# Side-chain substitutions in a nanobody designed against an ASCH domain-containing protein

Target, an ASCH domain-containing protein: MKCLSVKQPYADLILSGRKTIENRHWNAAYRGDLLIHASANVDAEGCKRLGIDPAKLAKGAILGKVRMVDVIKYDSLDKFRFLYTKHFAPDAYYDEGKTFGLVMTQPQRFPKPVLLKGRLGMFEVRLTRTGRIETNAKRQK

Starting nanobody (the binder), numbered sequentially along the chain: EVQLVESGGGLVQAGESLRLSCAASGSISSALAVGWYRQPPGKQREGVAAINRDGTAFYAESVKGRFAISKANAKNTVYLQMNSLRPEDTAVYYCKVENVWAEYWGQGTQVTVSS

Backbone model:
Amino acid sequence: MKCLSVKQPYADLILSGRKTIENRHWNAAYRGDLLIHASANVDAEGCKRLGIDPAKLAKGAILGKVRMVDVIKYDSLDKFRFLYTKHFAPDAYYDEGKTFGLVMTQPQRFPKPVLLKGRLGMFEVRLTRTGRIETNAKRQK
Amino acid sequence: EVQLVESGGGLVQAGESLRLSCAASGSISSALAVGWYRQPPGKQREGVAAINRDGTAFYAESVKGRFAISKANAKNTVYLQMNSLRPEDTAVYYCKVENVWAEYWGQGTQVTVSS
Repeated sequence: MKCLSVKQPYADLILSGRKTIENRHWNAAYRGDLLIHASANVDAEGCKRLGIDPAKLAKGAILGKVRMVDVIKYDSLDKFRFLYTKHFAPDAYYDEGKTFGLVMTQPQRFPKPVLLKGRLGMFEVRLTRTGRIETNAKRQK
Repeated sequence: EVQLVESGGGLVQAGESLRLSCAASGSISSALAVGWYRQPPGKQREGVAAINRDGTAFYAESVKGRFAISKANAKNTVYLQMNSLRPEDTAVYYCKVENVWAEYWGQGTQVTVSS
């Protein structure tokens, strides 16, 4: 199953349903189920800006899944701004011609975070026969 | 939970002005964004104007120079001054307030601009 690593607090915002767009400076052809991994790194400035206590946020773990349904390309800063309340990124993130929004629906938070080291981009996470996330690093191959 | 009530809509002639108000039942000073959206007849809802928490206002290209958004935090009210109205501005106008974990919409107010 595909997985995407996202800094906190944005991983929690995704799984709450408040954040429906994840911005990247790359395009993706993939559509379907997507595991959301909270990276070990926290956006401390984002936490301060949003009034979110970073001490309460899970890190280095898969928190749940979403359904990736679309990718949009921002063709202006104004379009990016009008979608602020879907992506929660500051204006400075916008880079003309290079900014994409990964559109996500159907957030499903897991009862407990699954500790796993994240990777860059979209990466594969191996599941057990029962559909659980394989946490043994040797079996992730 | 925040309740929003829009007022100030109505029927006007092209070139006239209207001022919309949106009264919030709770504080808007900590909102991430407050703004106005509109739904023209038979079309999708579109953004009109918004103010971010840092006080930056921005506008749809079609209304720049004609519309002005403002807010009065002490009154928990958001305003939209609409000048030089055109028939294409005819729509239901909605107020929206967004917090970190929730968004709230008003019921809408009709604006009709006749030629």

All structures and binding outcomes described here were computed, not measured.

## 1. Candidate A33V + F58G + E98Y

From what the model said, A33V + F58G + E98Y likely diminished binding greatly. In the starting binder, Ala33 grazed target Thr85, Phe58 packed against target Arg81 and Phe82, and Glu98 formed a salt bridge with target Arg18 and a hydrogen bond to Thr85. The candidate had no reliable pose. Losing an aromatic ring and a charge together may explain this, but their effects could not be separated.

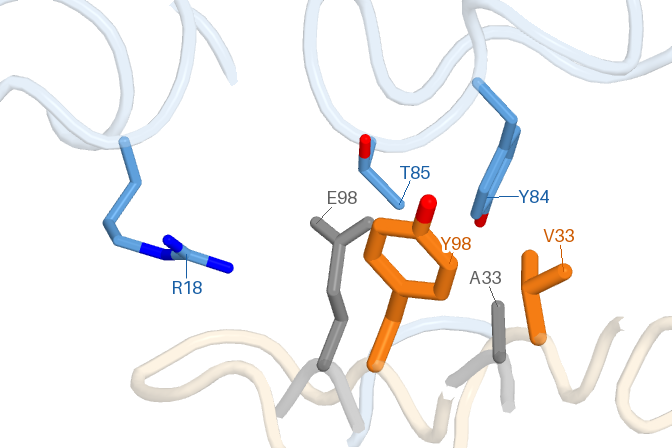
E98Y and A33V near target Arg18, Tyr84 and Thr85, with old side chains in gray, new ones in orange and target residues in blue. The close-ups each come from a single predicted structure, whose polar contacts are dashed; the text counts only contacts that most of the models share.

## 2. Candidate N52D

There was reason to expect that N52D made binding weaker. Binder Asn52, in CDR2, had lightly touched target Tyr84, and with aspartate no convincing complex emerged. The two side chains are similar in shape, so the added negative charge was the probable cause.

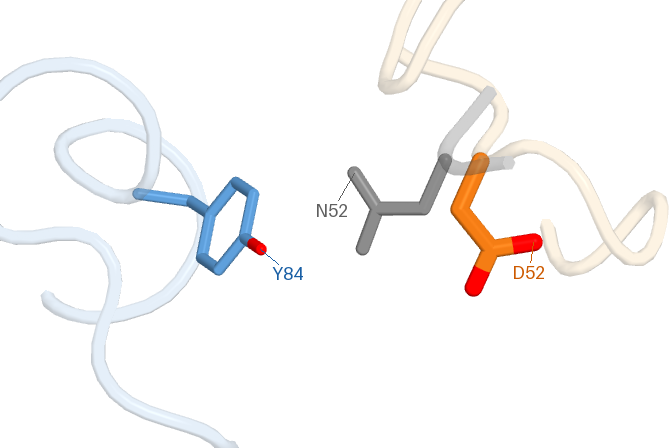
N52D beside target Tyr84.

## 3. Candidate N99G

Put simply, N99G was predicted to make the binder stick less tightly. Binder Asn99 had hydrogen-bonded to target Arg18 through its backbone. Glycine can make the same bond, but its flexibility may have loosened CDR3, and the pose became uncertain.

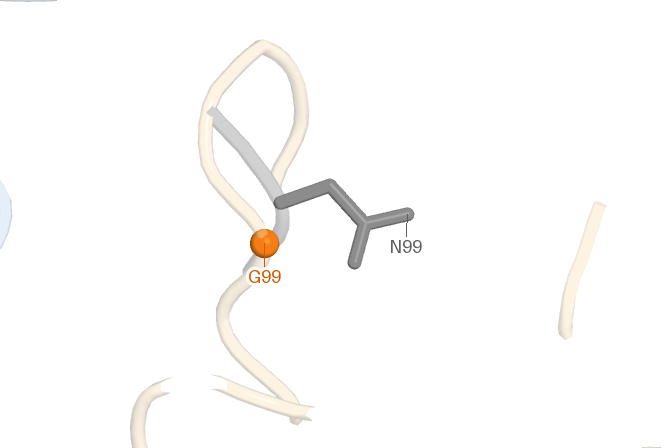
N99G, with no target residue close enough to be drawn.

## 4. Candidate T56I

All told, the T56I variant was predicted to bind more strongly, and it became the parent sequence, the basis for further substitutions. Binder Thr56, in CDR2, had made no steady contact, whereas Ile56 brushed target Arg81, perhaps offering a nonpolar surface to the arginine's hydrocarbon stem. Elsewhere, binder Glu61 no longer lay near the like-charged target Asp78, although binder Glu103 lost its salt bridge to target Arg18.

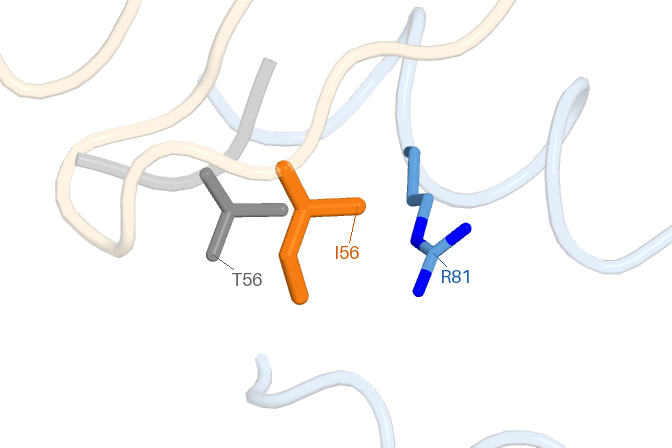
T56I beside target Arg81.

## 5. Candidate F58L + Y59D + E98L

According to the model, F58L + Y59D + E98L likely reduced binding sharply, and no dependable pose remained. The substitutions removed binder Phe58's ring from target Arg81 and Phe82, put an acid where binder Tyr59 had grazed target Asp78 and Phe82, and removed the carboxylate with which binder Glu98 had hydrogen-bonded to target Thr85. Any of these could have contributed.

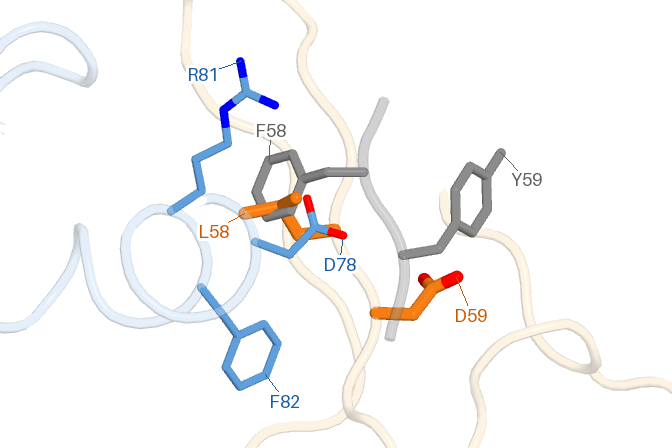
F58L and Y59D near target Asp78, Arg81 and Phe82.

## 6. Candidate N52M

There was reason to expect that N52M made binding much weaker. Binder Asn52 had no steady target contact in this parent sequence, yet methionine left the complex poorly defined. The contacts did not explain so large a loss.

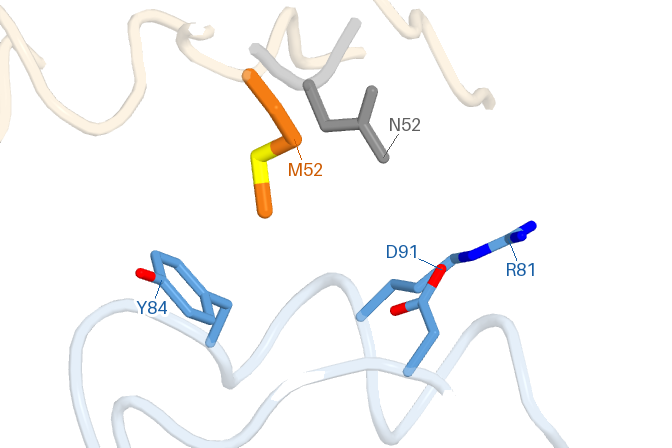
N52M near target Arg81, Tyr84 and Asp91.

## 7. Candidate I56S

Put simply, I56S was predicted to make the binder hold on far less tightly. Binder Ile56 had only just reached target Arg81, but with serine the binder could not be placed with confidence. Serine lacks the branching of both threonine and isoleucine, which may have helped to shape CDR2.

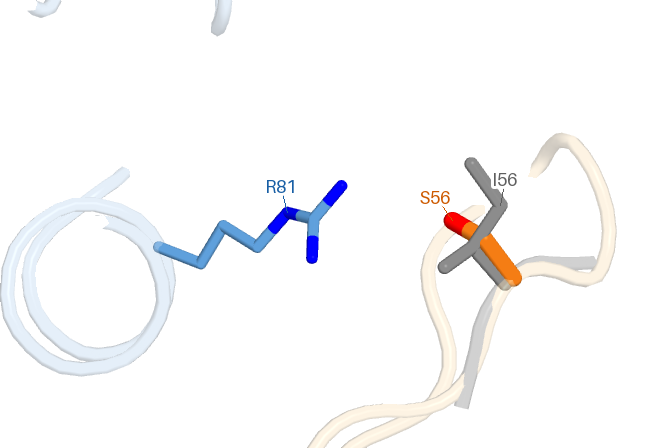
I56S near target Arg81, with the variant laid onto the earlier design's pose.

## 8. Candidate A50I

All told, the A50I variant was expected to bind more weakly. Binder Ala50, in CDR2, had skimmed target Phe82, and isoleucine packed against it. Binder Val100 also gained packing with target Ile52, and binder Glu103 regained its salt bridge to target Arg18. These gains did not account for the decline, though the bulkier side chain may have crowded its neighbours.

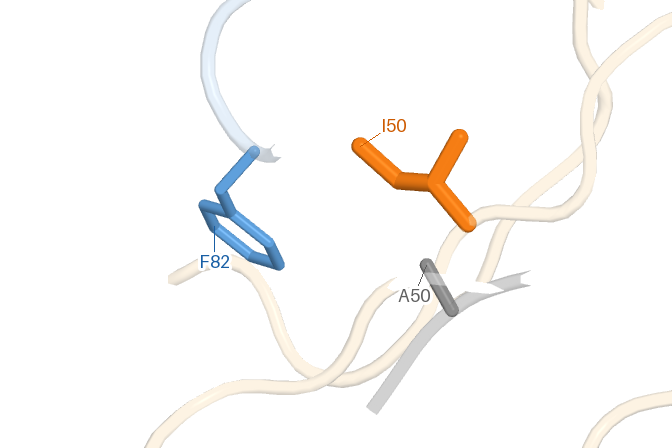
A50I beside target Phe82.

## 9. Candidate I56K

From what the model said, I56K likely diminished binding. The substitution replaced a light nonpolar contact with a positive charge near target Arg81, and binder Glu61 again approached target Asp78. These repulsions presumably outweighed new contacts of binder Val100 with target Ile52 and binder Glu103 with target Arg18.

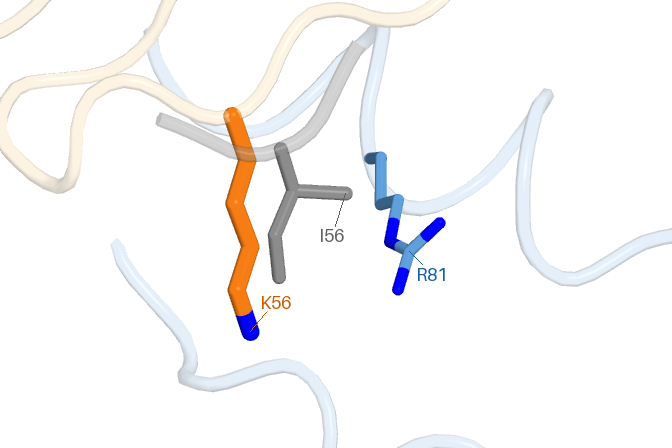
I56K beside target Arg81.

## 10. Candidate A33M

There was reason to expect that A33M made binding much stronger. Binder Ala33, in CDR1, had no steady contact in the parent sequence, while methionine lightly touched target Arg81, Phe82 and Thr85. Binder Phe58 also gained packing against target Asp78. The long, flexible side chain probably filled space that alanine had left empty. This candidate became the parent sequence.

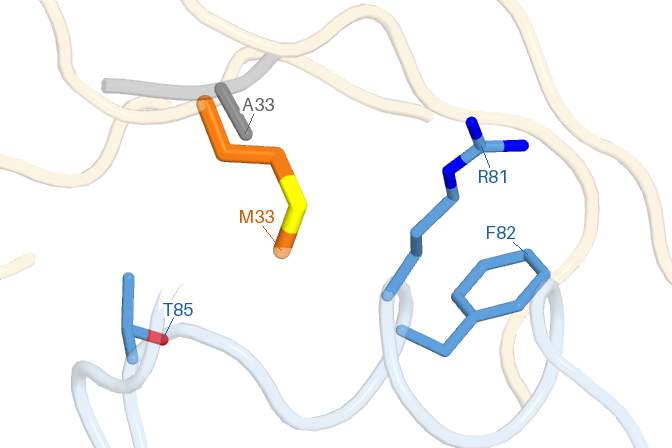
A33M near target Arg81, Phe82 and Thr85.

## 11. Candidate N52K + R53K + E98D

Put simply, N52K + R53K + E98D was predicted to make the binder stick more tightly, and all three substitutions were carried forward. Binder Asn52 had only grazed target Asp91, whereas Lys52 formed a salt bridge with it and packed against target Tyr84. Binder Lys53 gave up arginine's packing and hydrogen bond with target Arg49. Binder Asp98 kept glutamate's hydrogen bond and packing with target Thr85 and added a salt bridge to target Arg18.

Elsewhere, binder Met33 settled against target Tyr84 and Thr85, and binder Val100 against target Ile52. Binder Leu32 and Phe58 lost their packing with target Tyr84 and Asp78, respectively. The new salt bridges plausibly helped, but the gain belonged to the combination.

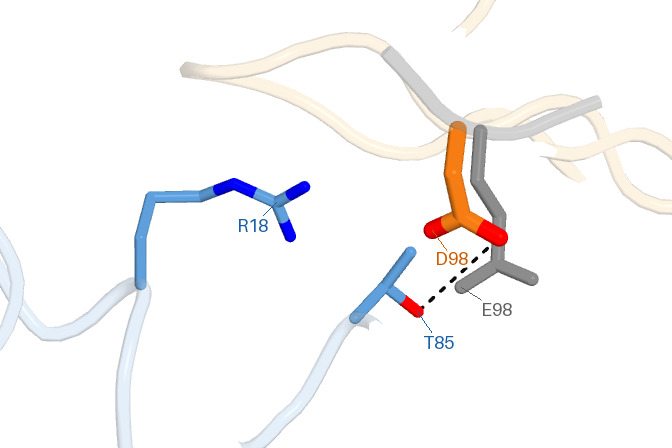
E98D near target Arg18 and Thr85.

## 12. Candidate K52M

All told, the K52M variant was predicted to bind more weakly. Binder Met52 still packed against target Tyr84 and also reached target Arg81, but the salt bridge to target Asp91 was gone, and binder Glu61 neared target Asp78. Since methionine resembles lysine in length, the comparison suggested that the positive charge mattered, consistent with the earlier result for aspartate.

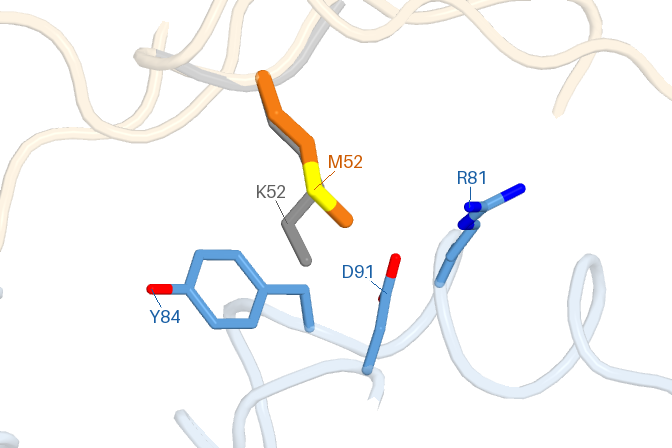
K52M near target Arg81, Tyr84 and Asp91.

## 13. Candidate F58L

By the model's account, F58L likely diminished binding. Leucine retained the CDR2 contacts with target Arg81 and Phe82, but binder Met33 lost its packing against target Tyr84. A flat aromatic ring probably fitted this surface better than a smaller, branched side chain.

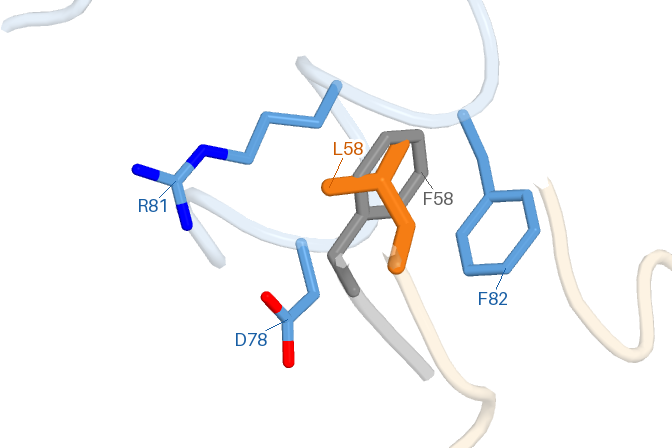
F58L near target Asp78, Arg81 and Phe82.

## 14. Candidate L32Y

There was reason to expect that L32Y made binding far weaker. Binder Leu32, in CDR1, had packed against target Leu50 and Phe88. Tyrosine kept both contacts, reached target Tyr84 and Thr85, and hydrogen-bonded to target Arg49. However, binder Asp98 lost its hydrogen bond to target Thr85, Val100 its packing with target Ile52, and Glu103 its salt bridge to target Arg18. The large ring may have won local contacts by displacing CDR3.

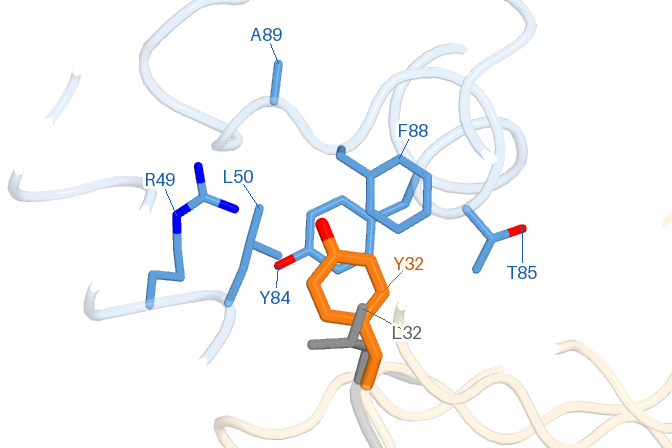
L32Y among target Arg49, Leu50, Tyr84, Thr85, Phe88 and Ala89.

## 15. Candidate L32N

Put simply, L32N was predicted to leave the binder sticking about as before, and leucine was retained. Binder Asn32 traded contacts with target Leu50 and Phe88 for packing and a hydrogen bond with target Tyr84. In CDR3, Lys96 replaced Asp98 in hydrogen-bonding to target Thr85, while Asn99 lost its bond to target Arg18 and Val100 its contact with target Ile52. Gains and losses apparently balanced.

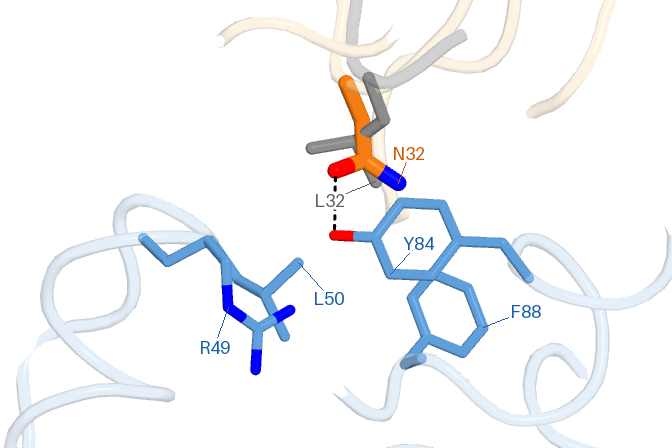
L32N among target Arg49, Leu50, Tyr84 and Phe88.

## 16. Candidate F58W

All told, the F58W variant was expected to bind more weakly. Tryptophan packed against the same target residues, Arg81 and Phe82. Binder Lys96 gained a hydrogen bond to target Thr85, while binder Glu61 approached target Asp78. The contacts gave no clear explanation, but with leucine also faring worse, the site seemed to suit phenylalanine's size and shape.

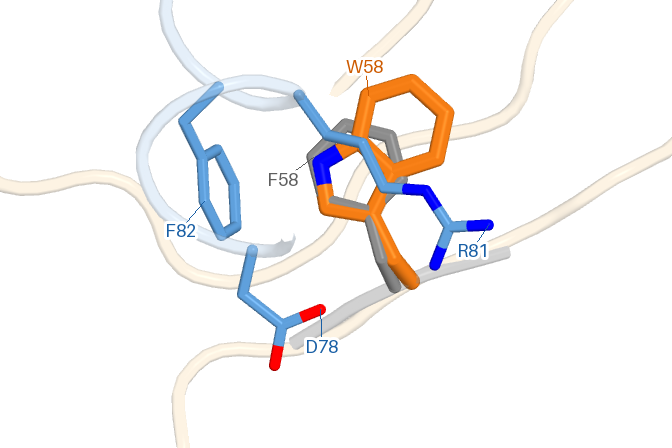
F58W near target Asp78, Arg81 and Phe82.

## 17. Candidate Y59H

From what the model said, Y59H likely had little effect on binding, and it was not carried forward. Like tyrosine, histidine at this CDR2 position only skimmed target Asp78 and Phe82. New packing of binder Ala60 against target Phe82 may have been offset by binder Glu61 nearing target Asp78.

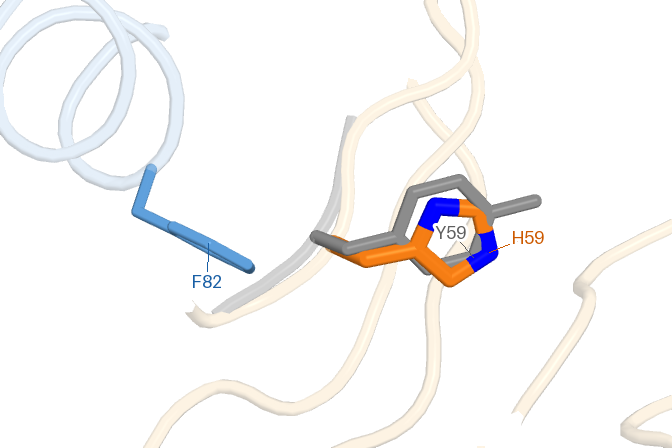
Y59H beside target Phe82.

## What the predictions favored

The best design was candidate 11, carrying A33M + N52K + R53K + T56I + E98D. Its modelled interface was well defined, and its predicted binding was much stronger than that of the starting nanobody.

Final sequence: EVQLVESGGGLVQAGESLRLSCAASGSISSALMVGWYRQPPGKQREGVAAIKKDGIAFYAESVKGRFAISKANAKNTVYLQMNSLRPEDTAVYYCKVDNVWAEYWGQGTQVTVSS

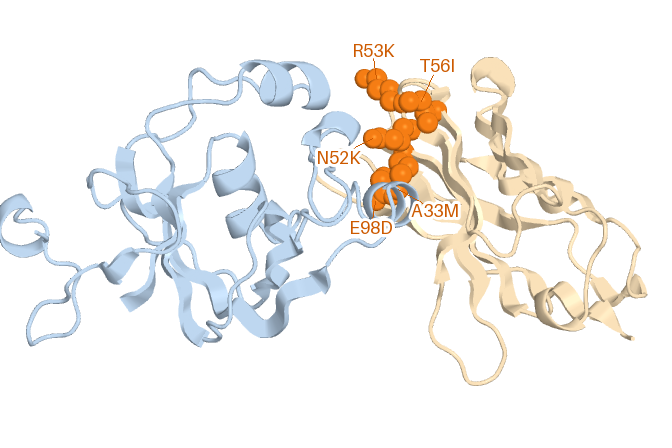
The final complex, with the target in pale blue, the binder in pale orange and side chains that differ from the start as orange spheres.

The predictions favored well-fitted nonpolar side chains along the target's Arg81 to Phe88 stretch. These were binder Met33 against Tyr84 and Thr85, Phe58 against Arg81 and Phe82, Ile56 near Arg81, and Leu32 against Phe88 and Leu50, although asparagine served about equally at position 32. In CDR3, Val100 covered target Leu50 and Ile52, and Trp101 covered target Leu13, Ser16 and Ile52, though neither position was varied.

Complementary charges surrounded this packing. Binder Lys52 paired with target Asp91, and framework Lys64 with target Asp78. Target Arg18 was held by binder Asp98 and Glu103 and by the backbone of Asn99 and Val100.

The predictions argued against extra bulk at binder positions 32 and 50, aspartate or methionine at 52, serine or lysine at 56, leucine or tryptophan at 58, and glycine at 99. They favored filling space and pairing charges while leaving the CDR3 contacts intact.